User: Which surface does this 73-residue minibinder cover on its target, uracil-DNA glycosylase from Streptosporangiaceae?

Target sequence, possibly a single domain: MLRDPNICDACARLRLRRNREAATSLDLWIPHCEAFPDRVPDEIFLGGFDHRAAYPGDGGIRFAPREGAEDALRLYEERIGAV

Starting binder: NNDGRTEAEIMRDIAFRRAFYYMKKEDPEALRLIRKMSRSTKRQLLKDLKLELKLSKSKKDRRIFRKYIRILQ

Reply: It covers a patch made largely of loops, where leucines and a tryptophan lie among charged and polar side chains. The binder's first helix supplies much of the contact. All structures and outcomes here are computed rather than measured, with each substitution judged by how a structure prediction rates the interface.

User: The first trial is E52D, in helix 3. How does it fare?

Reply: It ranks lower than the start, which remains the current lead. Binder E52 hydrogen-bonds to target T24 and rests against T24 and L26. Aspartate keeps the charge but may be too short to reach them. The variant cannot be placed reliably, so its contacts are unknown.

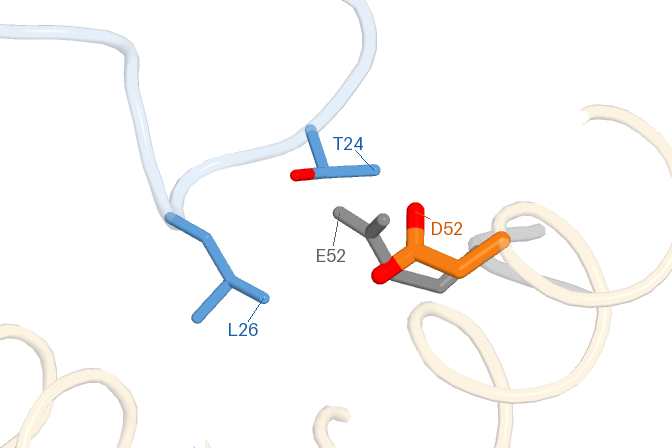
E52D overlaid on the earlier pose, with the old side chain gray, the new one orange and target T24 and L26 blue. The close-ups each come from a single predicted structure, whose polar contacts are dashed; the discussion ignores those that don't recur across predictions.

User: What about M11Q, in helix 1?

Reply: Predicted affinity decreases, so methionine stays. It lies against target R3 and D9, and a polar amide may replace that packing poorly, though the variant's pose is too uncertain to tell.

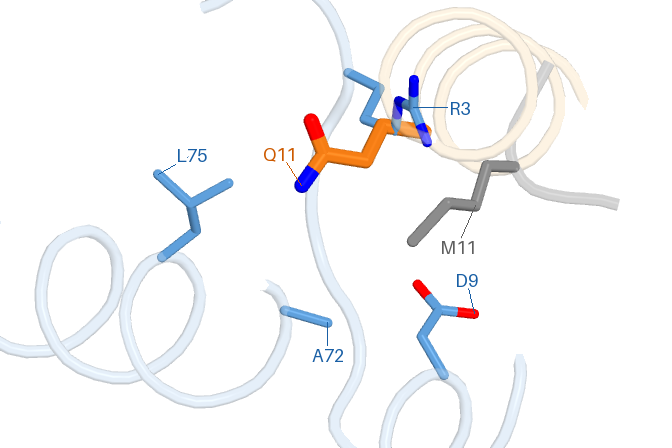
M11Q overlaid on the earlier pose, with target R3, D9, A72 and L75.

User: And I10L, next door?

Reply: The ranking is about the same, and isoleucine is kept. It only grazes target L16, whereas leucine settles against L16 and W29. The added hydrophobic contact brings no evident advantage.

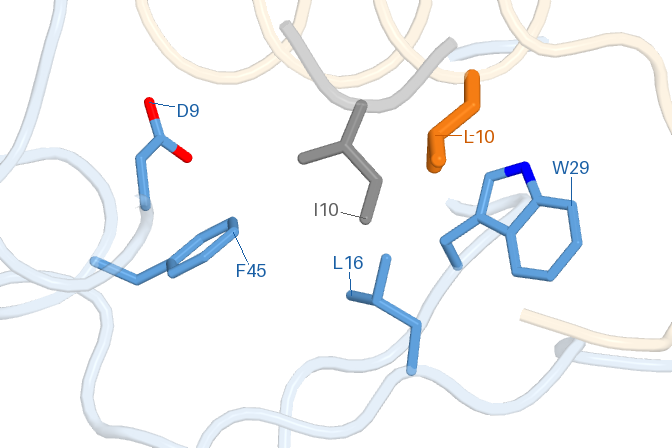
I10L with target D9, L16, W29 and F45.

User: What does D48L do in helix 3?

Reply: It comes out ahead in the prediction and becomes the current lead. Aspartate's hydrogen bond to target S25 gives way to leucine packing against target L26, so a nonpolar neighbor plausibly suits this loop better than a charge. Elsewhere, binder R5 gains contact with target L28, while binder M11 leaves target R3.

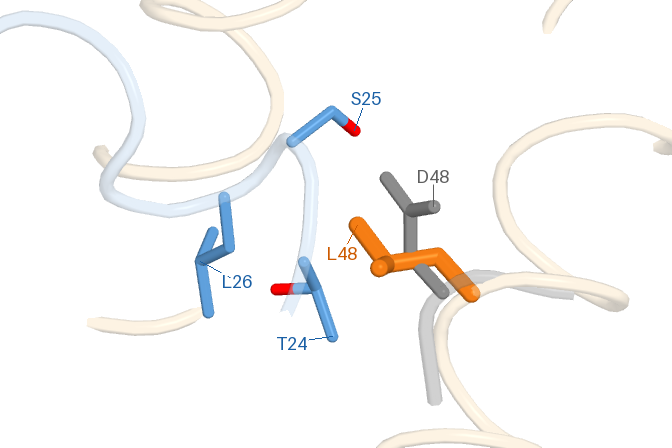
D48L with target T24, S25 and L26.

User: How about R18Q, in the binder's first helix?

Reply: Predicted affinity increases, and Q18 joins L48 in the current lead. Arginine hydrogen-bonds to the backbone of target D4 and touches L46, but puts its positive charge near target R3. Glutamine keeps those D4 and L46 contacts, packs against R3 and adds a bond to the L46 backbone. Relief of repulsion with hydrogen bonding preserved is a likely explanation.

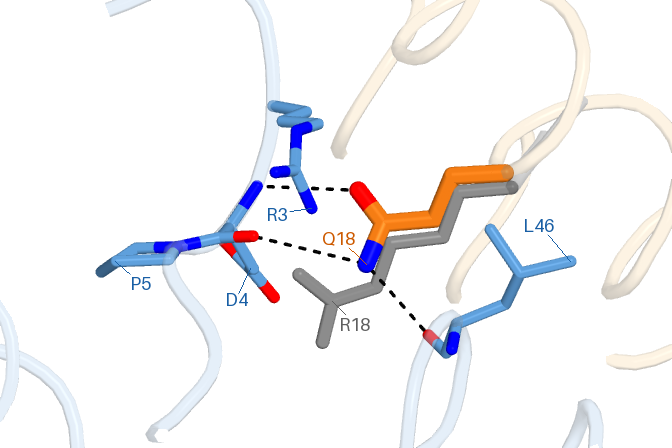
R18Q with target R3, D4, P5 and L46.

User: What happens with L48F?

Reply: It ranks lower, so L48 stays. Both side chains meet target L26, but with phenylalanine, binder R5 and D13 lose their contacts with target W29. The bulkier ring may shift how the binder sits.

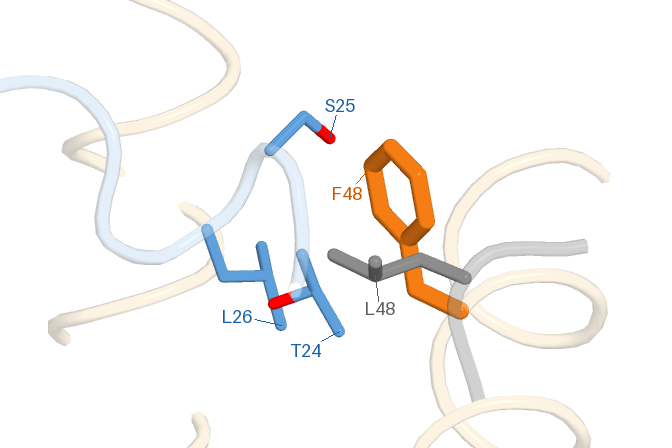
L48F with target T24, S25 and L26.

User: And M37S, in a binder loop?

Reply: It comes out roughly level and is not carried forward. Methionine has no consistent partner in the current lead, while serine touches target M1. A small contact at a chain end may count for little.

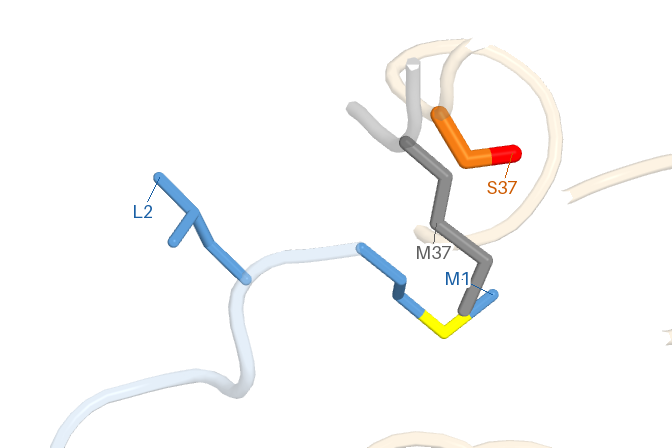
M37S with target M1 and L2.

User: What does R5Y do, in the loop before helix 1?

Reply: It ranks far higher and enters the current lead. Arginine lies against target L28 and W29, close to the like charge of the target's R18. Tyrosine keeps both packing partners without that charge, and its ring probably suits their hydrophobic surfaces. Other shifts may matter too: binder E29 gains a salt bridge to target R79, and binder Q18 trades its contacts with target L46 for packing against target D4.

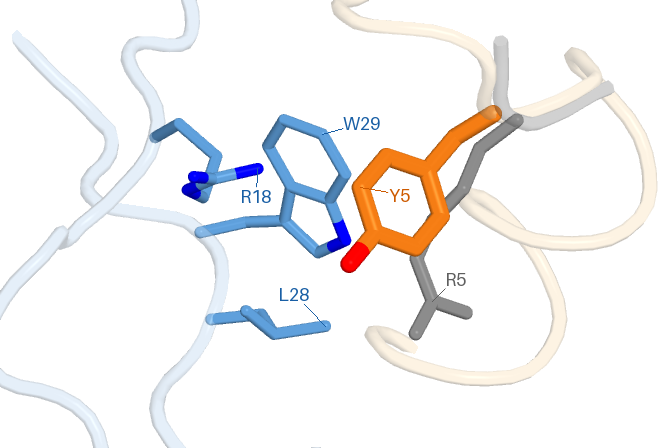
R5Y with target R18, L28 and W29.

User: How does R17G, in helix 1, compare?

Reply: It falls far behind in the prediction and is dropped. Binder R17 lies along target L26 and L46 and forms a salt bridge with D42, despite target R39 nearby. With glycine, the binder adopts a different pose in which this position merely brushes target R3 and P5. Losing the side chain probably removes an anchor, and glycine may also loosen the helix.

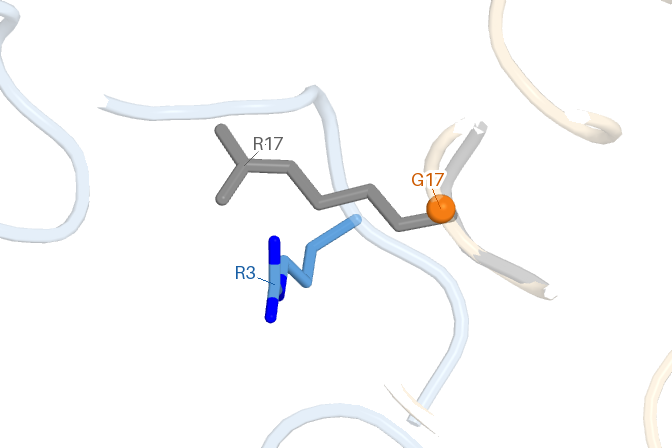
R17G with target R3, the old binder superimposed on the new pose.

User: What about Q18V?

Reply: Predicted affinity decreases sharply. Glutamine fits against target R3 and D4 and hydrogen-bonds to the D4 backbone, which valine's side chain cannot do. The binder is modelled in another pose, with valine against target D71, A72 and L75, suggesting that Q18 helps set its position.

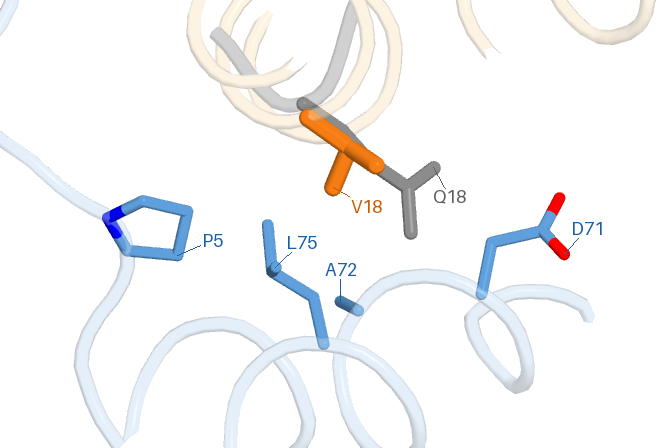
Q18V with target P5, D71, A72 and L75, the old binder superimposed on the new pose.

User: And Q18R, restoring the starting residue?

Reply: That ranks far lower than the current lead. Arginine reaches the backbone of target F45 and leans on L46 in place of glutamine's R3 and D4 contacts. Binder I14 and A15 also lose target R3, consistent with repulsion between the two arginines.

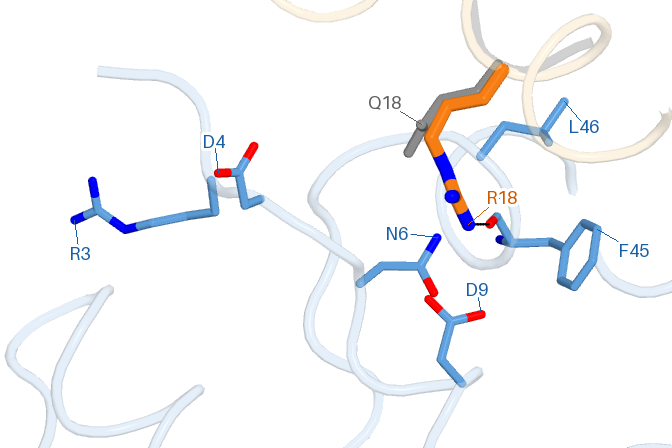
Q18R with target R3, D4, N6, D9, F45 and L46.

User: How does the I10A trial go?

Reply: The variant comes out far behind in the prediction. Alanine still touches target W29, as isoleucine does in the current lead, but binder D13 loses both its hydrogen bond and its packing there. Isoleucine's bulk may help hold the tryptophan and D13 together.

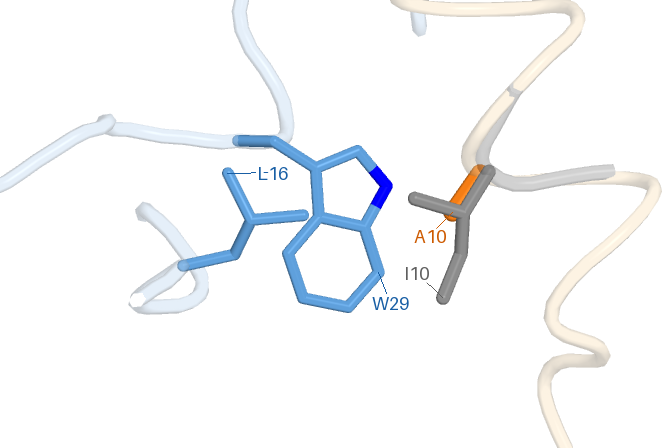
I10A with target L16 and W29.

User: What about F20Y, further along helix 1?

Reply: Predicted affinity is essentially unchanged, and F20 stays. Either ring rests on target L26, and the added hydroxyl appears neither to help nor to interfere.

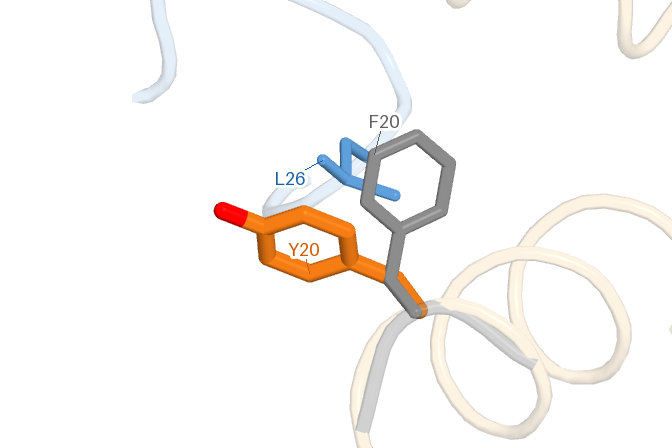
F20Y with target L26.

User: What does I10D do?

Reply: It ranks much lower. Aspartate hydrogen-bonds to target W29 instead of packing against it, while binder D13 loses W29 and binder Y5 loses target L28. As with alanine, missing hydrophobic bulk may be responsible, and the new carboxylate could also compete with D13 for the tryptophan's ring NH.

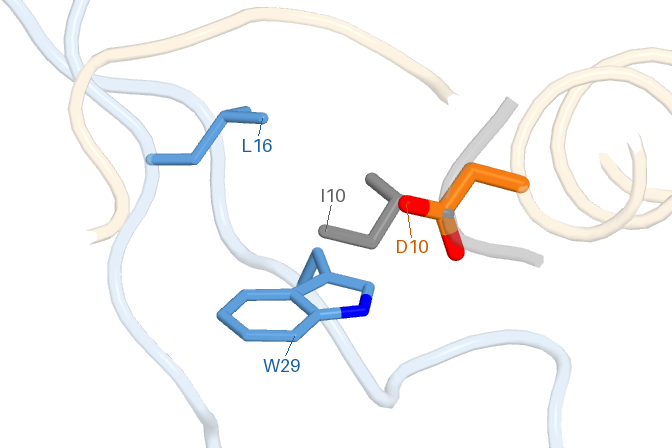
I10D with target L16 and W29.

User: And A15S, in the middle of that helix?

Reply: The two designs rank about evenly, so alanine remains. It touches target M1 and R3, while serine retains only R3. Binder Y22 also loses a bond to the backbone of target L46, apparently at little cost.

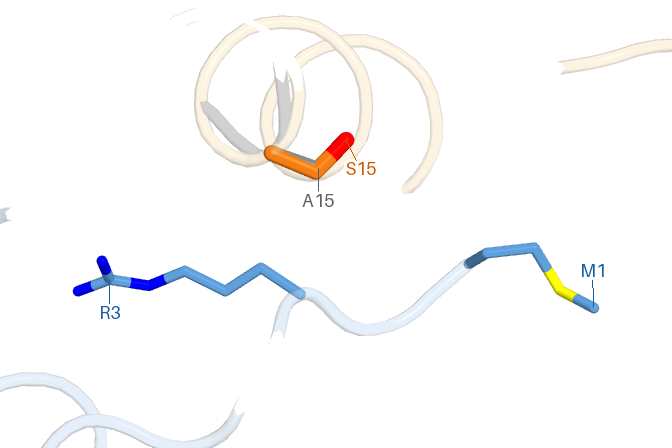
A15S with target M1 and R3.

User: How does Q18S fare?

Reply: There is a large decrease in predicted affinity. Serine only skims target R3 and L46, and binder L33 loses target D4. Although polar, serine is probably too short to reproduce glutamine's bond to the D4 backbone.

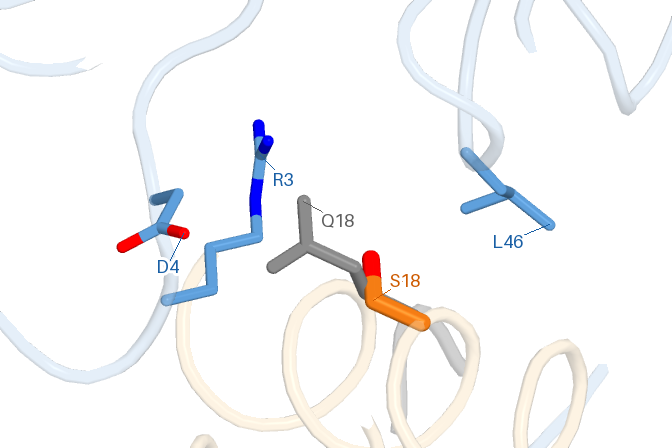
Q18S with target R3, D4 and L46.

User: And Q18Y?

Reply: It ranks far lower, leaving Q18 in place. Tyrosine packs against target R3 and L46 but makes neither of glutamine's contacts with target D4. Size alone does not seem to replace a well-placed amide.

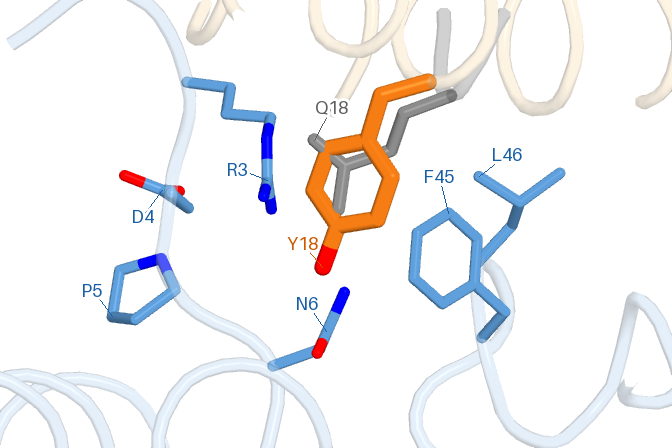
Q18Y with target R3, D4, P5, N6, F45 and L46.

User: What happens with Y21I, also in helix 1?

Reply: The prediction puts it far behind. Tyrosine spans target D42, L46 and G47, whereas isoleucine misses G47. Binder Y22, E29 and L33 also lose contacts with target L46, R79 and D4, respectively. The broad ring may seat this whole side of the interface.

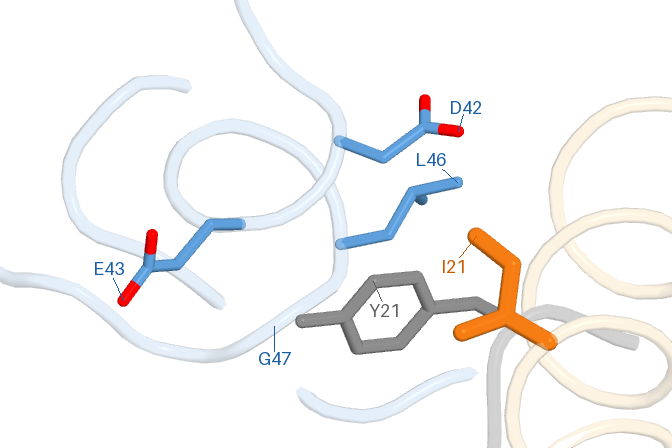
Y21I with target D42, E43, L46 and G47.

User: What about D13W, in the same helix?

Reply: Predicted affinity decreases greatly, so D13 stays. Aspartate touches target W29 and hydrogen-bonds to it. Tryptophan gives up that bond for one to the backbone of target L26, and presses against L26, W29 and F45. Meanwhile, binder I14 loses target L16 and binder Q18 loses its bond to target D4, so the large ring may gain its contacts by displacing others.

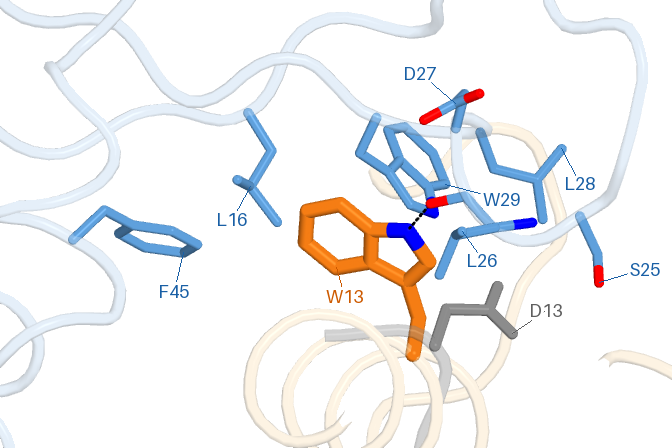
D13W with target L16, S25, L26, D27, L28, W29 and F45.

User: Which design ranks highest overall?

Reply: The one carrying R5Y, R18Q and D48L, which ranks far above the start and has a confidently predicted interface.

Its sequence: NNDGYTEAEIMRDIAFRQAFYYMKKEDPEALRLIRKMSRSTKRQLLKLLKLELKLSKSKKDRRIFRKYIRILQ

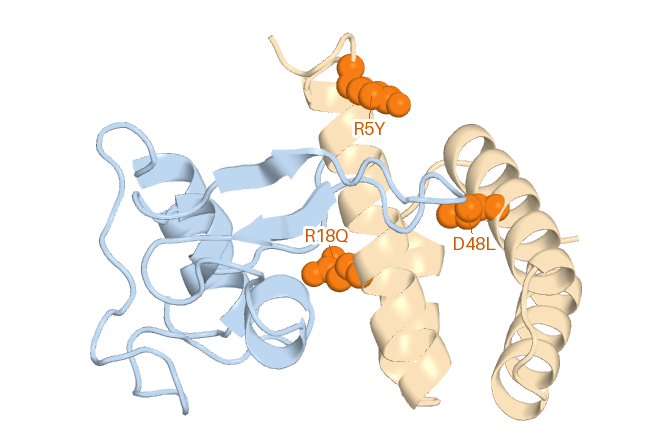
The final complex, with the target pale blue, the binder pale orange and the side chains changed by R5Y, R18Q and D48L as orange spheres.

User: What does this target want from a binder?

Reply: The predictions favor an interface carried by helix 1, with hydrophobic support on either side. Around target L28 and W29, they favor an uncharged aromatic at binder position 5, a bulky aliphatic at 10 and a small hydrogen-bond acceptor at 13. Around target D42 and L46, they favor binder R17, which offers both packing and a salt bridge, and the broad ring of binder Y21. At binder position 18, glutamine outranks every alternative tried, probably because it reaches the backbone of target D4 without repelling target R3.

The target loop from T24 to L26 is best matched by leucine at binder position 48, glutamate at 52 and either phenylalanine or tyrosine at 20. Binder positions 15 and 37 tolerate serine, while methionine is preferred to glutamine at 11.

The predictions disfavor positive charge beside target R3 or R18, trimming binder residues 10, 17, 21 or 52, and large rings at binder positions 13 or 48. Extra contact at one position can come with a lower rank when contacts elsewhere are lost.